Shaping a nanobody against ribosomal protein bL21

Our target is bL21, a protein of the large ribosomal subunit, from an Anaerolineales bacterium. Its sequence, which may be one domain of the protein, is: MKFAIVESGGKQYRAVEGTTIDVDRLAHEVGKKFDFERVLLVADGDTVSVGTPTVSVKVSATVVDHIKGPKVLSFKYRPKKRIRVRGGNRAHYTRLKIESIG

The site is mostly strands. It offers hydrophobic side chains, including F3, I5, L41, V48 and V50, a strand running from K11 to R14, and the acidic D22 and D46.

We start from this nanobody of 122 residues: QVQLQESGGGLVQAGDSLRLSCTTSGSTGIPYLMGWFRQAPGEEREFGASITSNGRTIYADSVKGRFTISRDNAKNTVYLQMNSLKAEDTAVYYCAAIIPGRYGGGLVDLYWGQGTQVTVSS

Predicted complex (target, then binder):
Amino acid sequence: MKFAIVESGGKQYRAVEGTTIDVDRLAHEVGKKFDFERVLLVADGDTVSVGTPTVSVKVSATVVDHIKGPKVLSFKYRPKKRIRVRGGNRAHYTRLKIESIG
Amino acid sequence: QVQLQESGGGLVQAGDSLRLSCTTSGSTGIPYLMGWFRQAPGEEREFGASITSNGRTIYADSVKGRFTISRDNAKNTVYLQMNSLKAEDTAVYYCAAIIPGRYGGGLVDLYWGQGTQVTVSS
Repeated sequence: MKFAIVESGGKQYRAVEGTTIDVDRLAHEVGKKFDFERVLLVADGDTVSVGTPTVSVKVSATVVDHIKGPKVLSFKYRPKKRIRVRGGNRAHYTRLKIESIG
Repeated sequence: QVQLQESGGGLVQAGDSLRLSCTTSGSTGIPYLMGWFRQAPGEEREFGASITSNGRTIYADSVKGRFTISRDNAKNTVYLQMNSLKAEDTAVYYCAAIIPGRYGGGLVDLYWGQGTQVTVSS
């Protein structure tokens, strides 16, 4: 079993070759290939490498799509000013295909 | 909310045995991997042993044959039985766990314990 733990946007993801992950939105175009800047751990067959802070193993990914999560509505009512504030927020994600680990 | 609590460290003589324990609290699932890593003074943290969610064990070459990792899922505890200890095994031993995140999309959390000191005198 081979996987890596990669960091993106201060969050951590389990990357397995040939699978996808959904990370916080990145500025890369769909189709862009890149290596993760921070790889924290790699488990590969009979070895486990851990970074202090990072492992020098490359994890490559391709941007598959940019997607939005569910709409999260917020509503604020300010009685003294009699205003209604209605905001809709959706988390923005980038779907990445994991191309290779190492 | 997830916490790892190590225990079992101490001062022993070369040839002695120790058993480390790492108990997980606050987790809602079986970790993808739990393991032990160690760091000697002035050195980088290095892998010692791990156990995967399906029970596969992995050992660094330096401890293979002397250390045994095991898991008791009922107690949410991972053990490291360390036999035939050597002076070079002196280090702080950290428990680590890779736990699935609450939300999908590959999100995980990597947790570390506070570490337990193992000192092997010659």

Numbering is sequential along each chain, without an antibody scheme. All structures and changes in binding here are computed, and none is measured.

In the starting model, the nanobody's CDR3 forms backbone hydrogen bonds with target Q12, R14 and D22. Its L33 and I98 meet target F3, its framework covers target V48 and V50, and its R56 makes a salt bridge with target D46. Every mutation is in the binder, and each variant is compared with the baseline, the best design up to that point.

We begin with V to A at position 108, in CDR3, which is predicted to be strongly deleterious. Valine touches target I5, Q12, Y13 and R14 while its backbone bonds to Q12. With alanine, no reliable complex emerges. In this version of the loop, the lost methyl groups may be needed to seat the backbone.

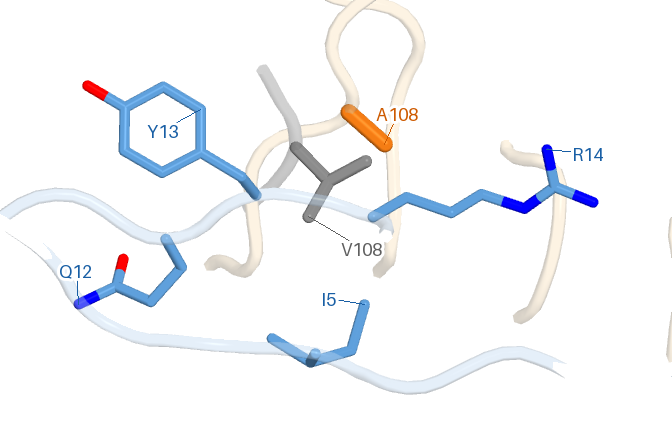
V to A at position 108 near target I5, Q12, Y13 and R14, with the old side chain gray, the new one orange and target residues blue. Dashes in these pictures mark polar contacts in a single prediction; the discussion ignores those that don't recur across predictions.

Next door, L to Y at position 107 is expected to hurt badly. Leucine lies against target K11 and Y13, whereas the tyrosine variant has no dependable placement. A rigid ring with a hydroxyl may be hard to fit there.

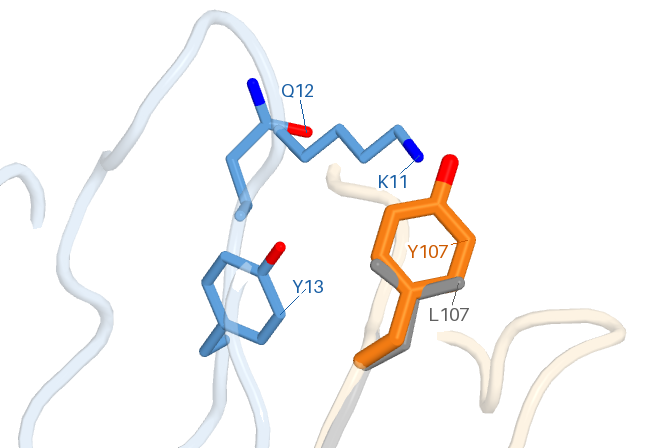
L to Y at position 107, beside target K11, Q12 and Y13.

V to T at position 108 underperforms by a wide margin in silico, leaving the binding mode uncertain. Threonine keeps valine's shape but replaces a methyl with a hydroxyl, plausibly a poor match for the greasy target I5.

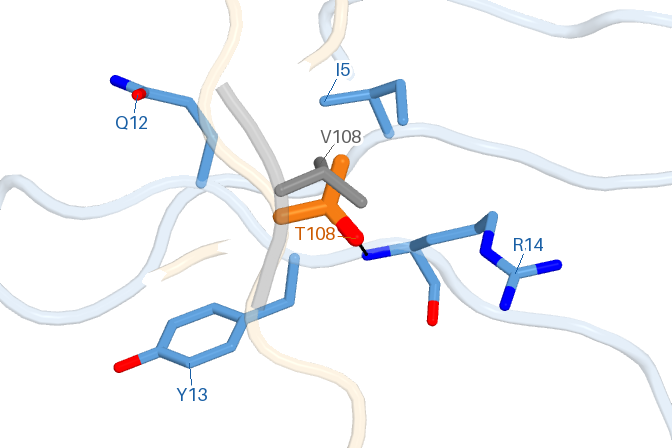
V to T at position 108, with target I5, Q12, Y13 and R14.

In CDR1, L to N at position 33 is predicted to destabilize the complex severely. Leucine rests on target F3, and with asparagine the model cannot settle on an arrangement. A polar amide is probably a poor cover for that ring.

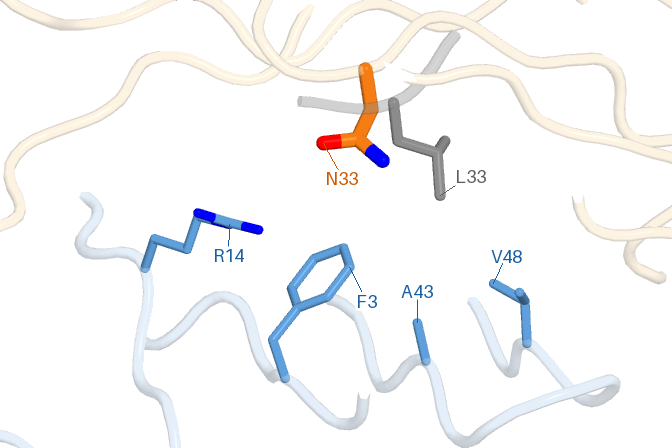
L to N at position 33, near target F3, R14, A43 and V48.

L to D at position 107 is expected to do great harm, and yields no trustworthy complex. Aspartate could in principle attract target K11, but it may be too short and polar to replace leucine against Y13.

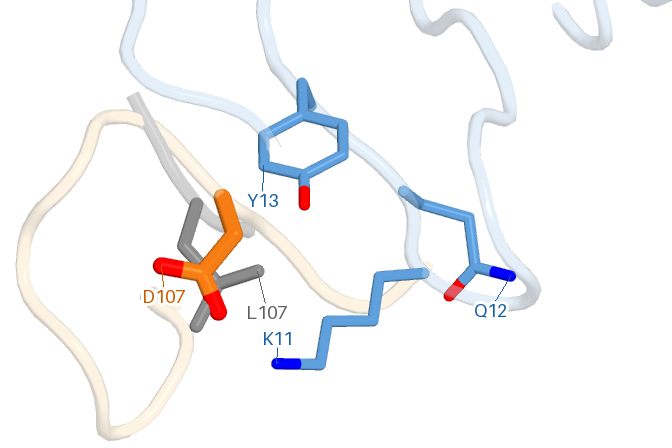
L to D at position 107, alongside target K11, Q12 and Y13.

D to S at position 109, also in CDR3, is predicted to be beneficial. Both residues only graze target Q12, so the contacts do not explain the gain. Removing a charge might suit the loop. We carry S109 into the baseline.

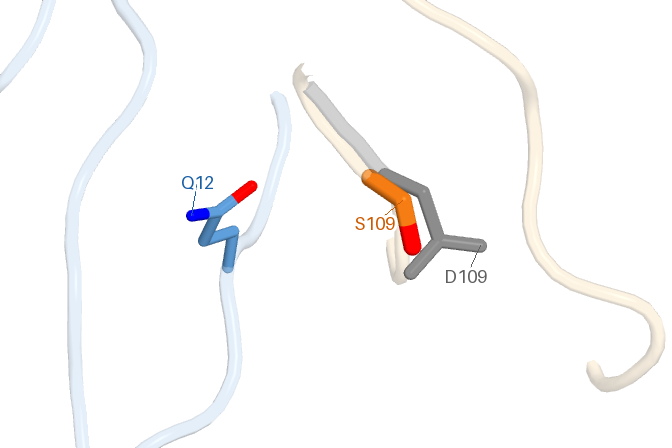
D to S at position 109, next to target Q12.

L to M at position 107 is predicted to be neutral. Methionine meets target K11 and Y13 just as leucine does, suggesting that one flexible hydrocarbon-rich chain can stand in for another. Leucine stays.

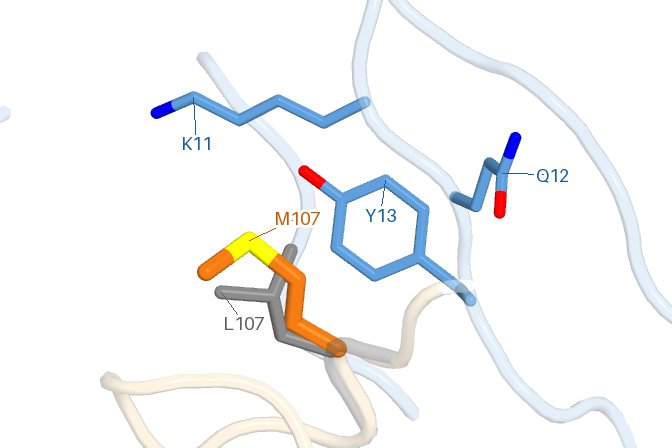
L to M at position 107, shown with target K11, Q12 and Y13.

Now we combine S to A at position 50 and R to G at position 56, both in CDR2, with G to K at position 106 in CDR3. The variant greatly underperforms in silico. Position 50 loses its faint touch on target V48, and position 56 its salt bridge to target D46. The new lysine keeps the backbone bond to target R14, bonds to the backbone of T20 and leans on I21. Binder K64 takes up D46 and binder I58 reaches target M1, but binder G105 loses its bond to target D22. The new contacts apparently fail to repay the losses, though we cannot blame any single mutation.

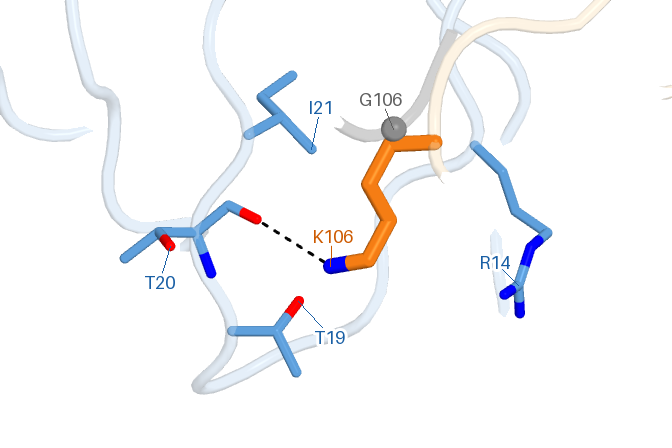
G to K at position 106, with target R14, T19, T20 and I21.

S to D at position 50 is predicted to be highly deleterious. Serine just brushes target V48, and aspartate leaves no convincing complex. Burying a charge beside that valine is likely costly.

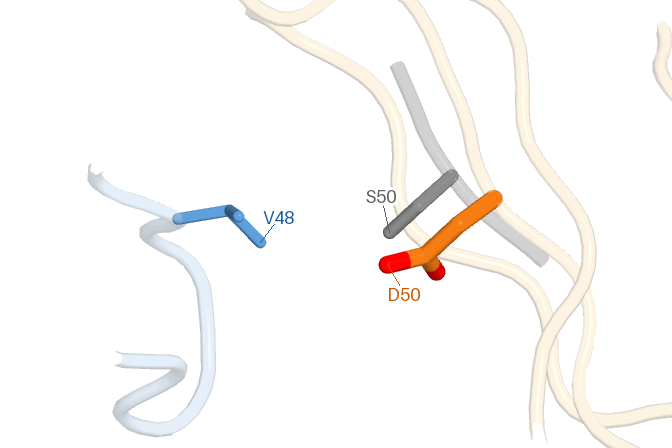
S to D at position 50, beside target V48.

T to Y at position 52, in CDR2, is expected to help. Threonine makes no lasting contact, while tyrosine reaches target F3. The larger ring probably adds useful cover to this hydrophobic patch, and Y52 joins the baseline.

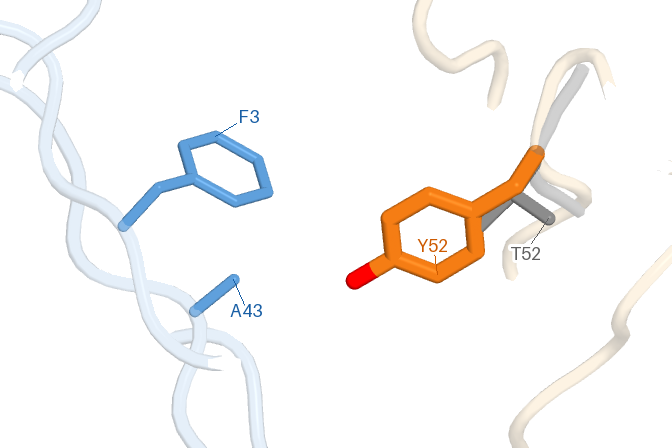
T to Y at position 52, near target F3 and A43.

In CDR3, L to I at position 110 is predicted to destabilize the complex. The backbone hydrogen bond to target Q12 survives, but the side chain trades target L41 for I5. Both residues are hydrophobic, so the difference seems to lie in where they branch.

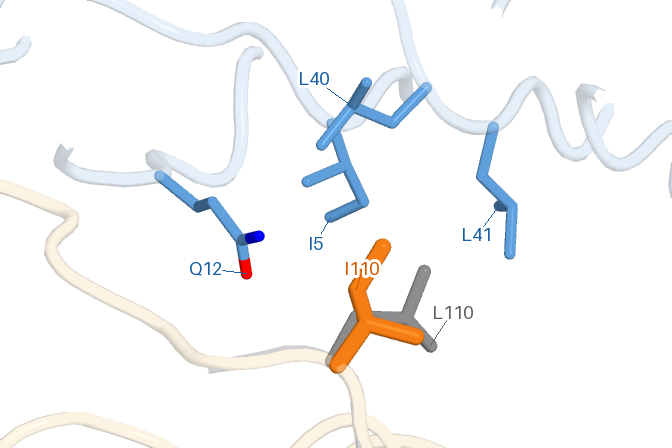
L to I at position 110, among target I5, Q12, L40 and L41.

L to F at position 107 underperforms in silico. Phenylalanine still touches target K11 and Y13, so the contacts alone give no reason. Taken with tyrosine, it suggests that rings fit poorly here.

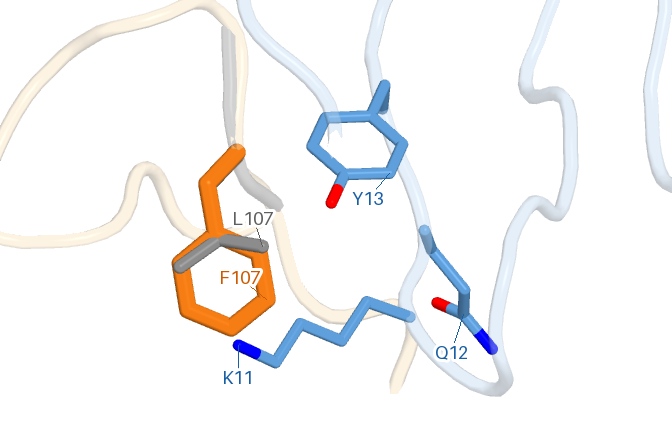
L to F at position 107, facing target K11, Q12 and Y13.

The next variant makes G to I at position 29 in CDR1, L to E at position 107 and V to A at position 108. It outperforms the baseline in silico. Position 29 has no stable target contact before or after. Glutamate stays against target Y13 but lets go of K11, so we cannot invoke a salt bridge. Alanine gives up valine's side-chain contacts, yet its backbone now bonds to target Y13 as well as Q12, and binder S109 settles against Q12.

Recall that this alanine, alone in the starting design, is predicted to be very harmful. In its new surroundings, closer backbone pairing may make up for the lost bulk. No single mutation can take the credit, and all three go forward.

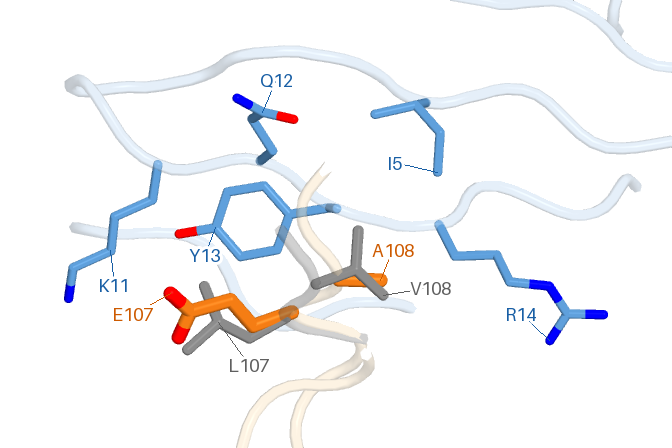
V to A at position 108 and L to E at position 107, with target I5, K11, Q12, Y13 and R14.

Within CDR3, we now make I to F at position 98, G to T at position 106 and E to R at position 107. Together they are expected to hurt severely. In the baseline, I98 nestles among target F3, I5 and L41, G106 bonds to R14, and E107 lies on Y13. The variant has no reliable placement. Crowding, a stiffer loop or a positive charge near target K11 could each contribute.

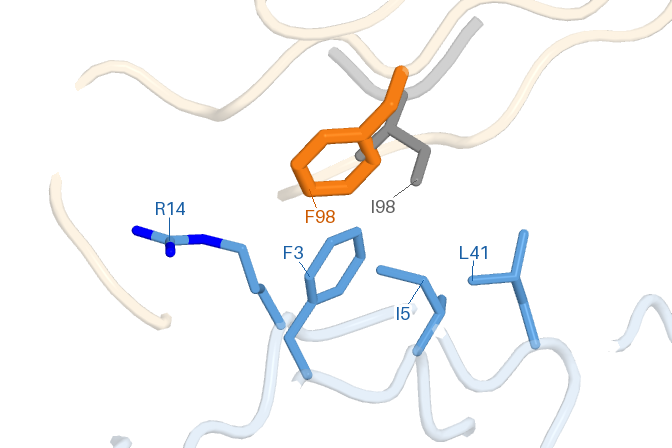
I to F at position 98, among target F3, I5, R14 and L41.

E to N at position 107 is predicted to destabilize the complex greatly. The contact with target Y13 disappears, the nanobody shifts, and its G105 and G106 lose their backbone bonds to target D22 and R14. Like aspartate, asparagine may be too short to rest on Y13 and steady the loop.

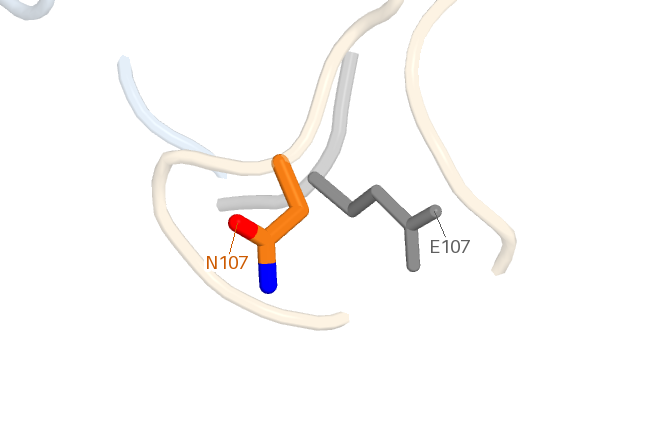
E to N at position 107, with the old binder laid onto the new pose and no target residue close enough to draw.

Y to L at position 52 is expected to make little difference. Leucine leaves target F3 and only skims M1, and binder Y32 also loses touch with F3. The contacts do not explain why this costs so little, but they caution us against calling the ring essential. We keep tyrosine.

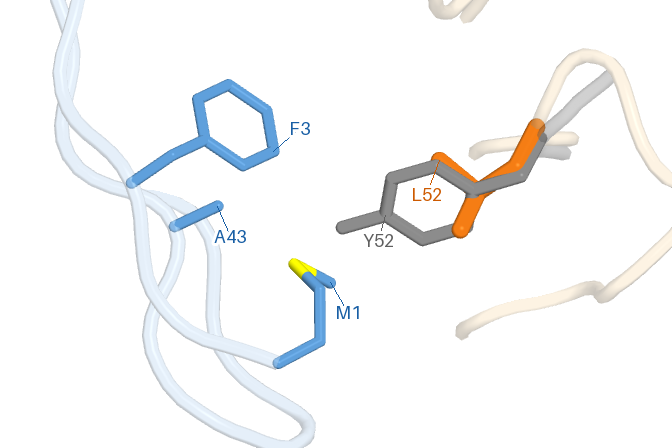
Y to L at position 52, near target M1, F3 and A43.

I to V at position 58 in CDR2, E to V at position 107 and L to F at position 110 are jointly predicted to be strongly deleterious. The original side chains touch target D46, Y13 and L41 respectively, and the variant finds no dependable arrangement. Shortening two side chains while enlarging another may spoil the fit, but their effects cannot be separated.

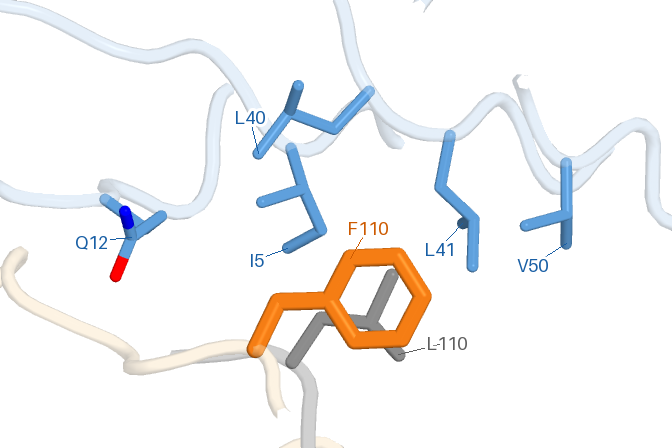
L to F at position 110, with target I5, Q12, L40, L41 and V50.

We then combine Y to D at position 32 and L to H at position 33, in CDR1, with G to F at position 106. The set is expected to hurt. Tyrosine touches target F3 and R14 and hydrogen-bonds to R14, while aspartate holds neither. Histidine keeps only a glancing contact with F3. Phenylalanine retains the backbone bond to R14 and adds contact with target I21 and D22, and binder E107 and L110 pick up target K11 and L40. However, binder G105 again loses its bond to D22. That loss and the thinner cover on F3 may outweigh the gains.

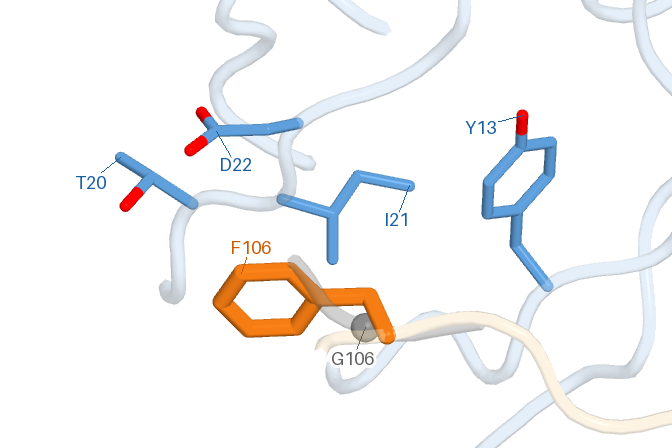
G to F at position 106, beside target Y13, T20, I21 and D22.

Y to F at position 32 performs about as well as the baseline in silico. The ring still meets target F3 and R14 while the hydrogen bond to R14 goes, suggesting that the hydroxyl adds little. Tyrosine remains.

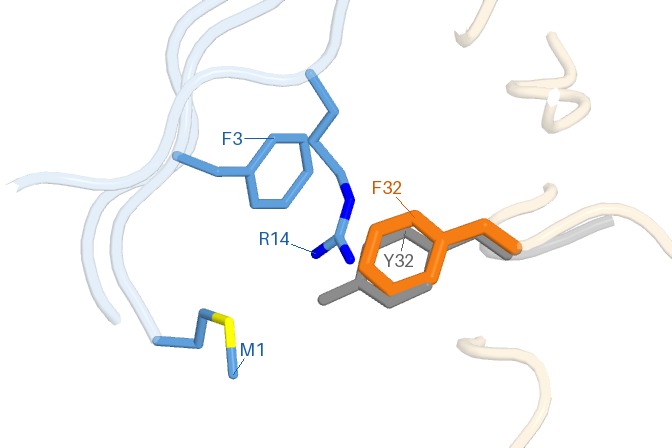
Y to F at position 32, with target M1, F3 and R14.

The best design therefore carries G to I at position 29, T to Y at position 52, L to E at position 107, V to A at position 108 and D to S at position 109. It far outperforms the start in silico, with a confidently modelled interface. Its sequence is: QVQLQESGGGLVQAGDSLRLSCTTSGSTIIPYLMGWFRQAPGEEREFGASIYSNGRTIYADSVKGRFTISRDNAKNTVYLQMNSLKAEDTAVYYCAAIIPGRYGGGEASLYWGQGTQVTVSS

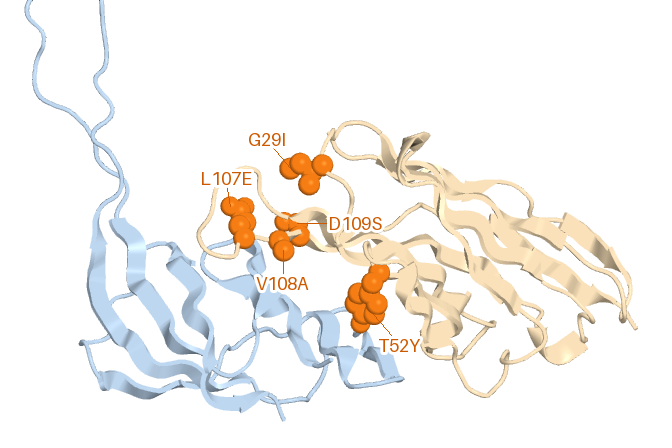
The whole final complex, with the target pale blue, the binder pale orange and side chains that differ from the start as orange spheres.

So what does this target want? The predictions favor a CDR3 whose backbone pairs with target Q12, Y13, R14 and D22, through binder positions 105, 106, 108 and 110. Glycine looks safest at 106, since both larger residues with a modelled complex come with loss of the D22 bond, although neither is tested alone. Position 107 favors a flexible chain long enough to lie on target Y13: leucine, methionine or, in the final loop, glutamate. Rings and short polar residues fare worse. Position 108 depends on context, with valine favored in the starting loop and alanine accepted alongside I29, E107 and S109. Serine is preferred to aspartate at 109, and leucine to isoleucine at 110.

The predictions also favor hydrophobic cover around target F3, from a ring at binder position 32, L33, I98, and tyrosine or leucine at 52. The final model keeps framework F37, F47 and W112 over target V48 and V50, and R56 paired with target D46, though none of these is tested on its own. What to avoid, by these predictions, is a polar residue at 33, an acid at 50, and extra side-chain contacts bought at the expense of the backbone pairing.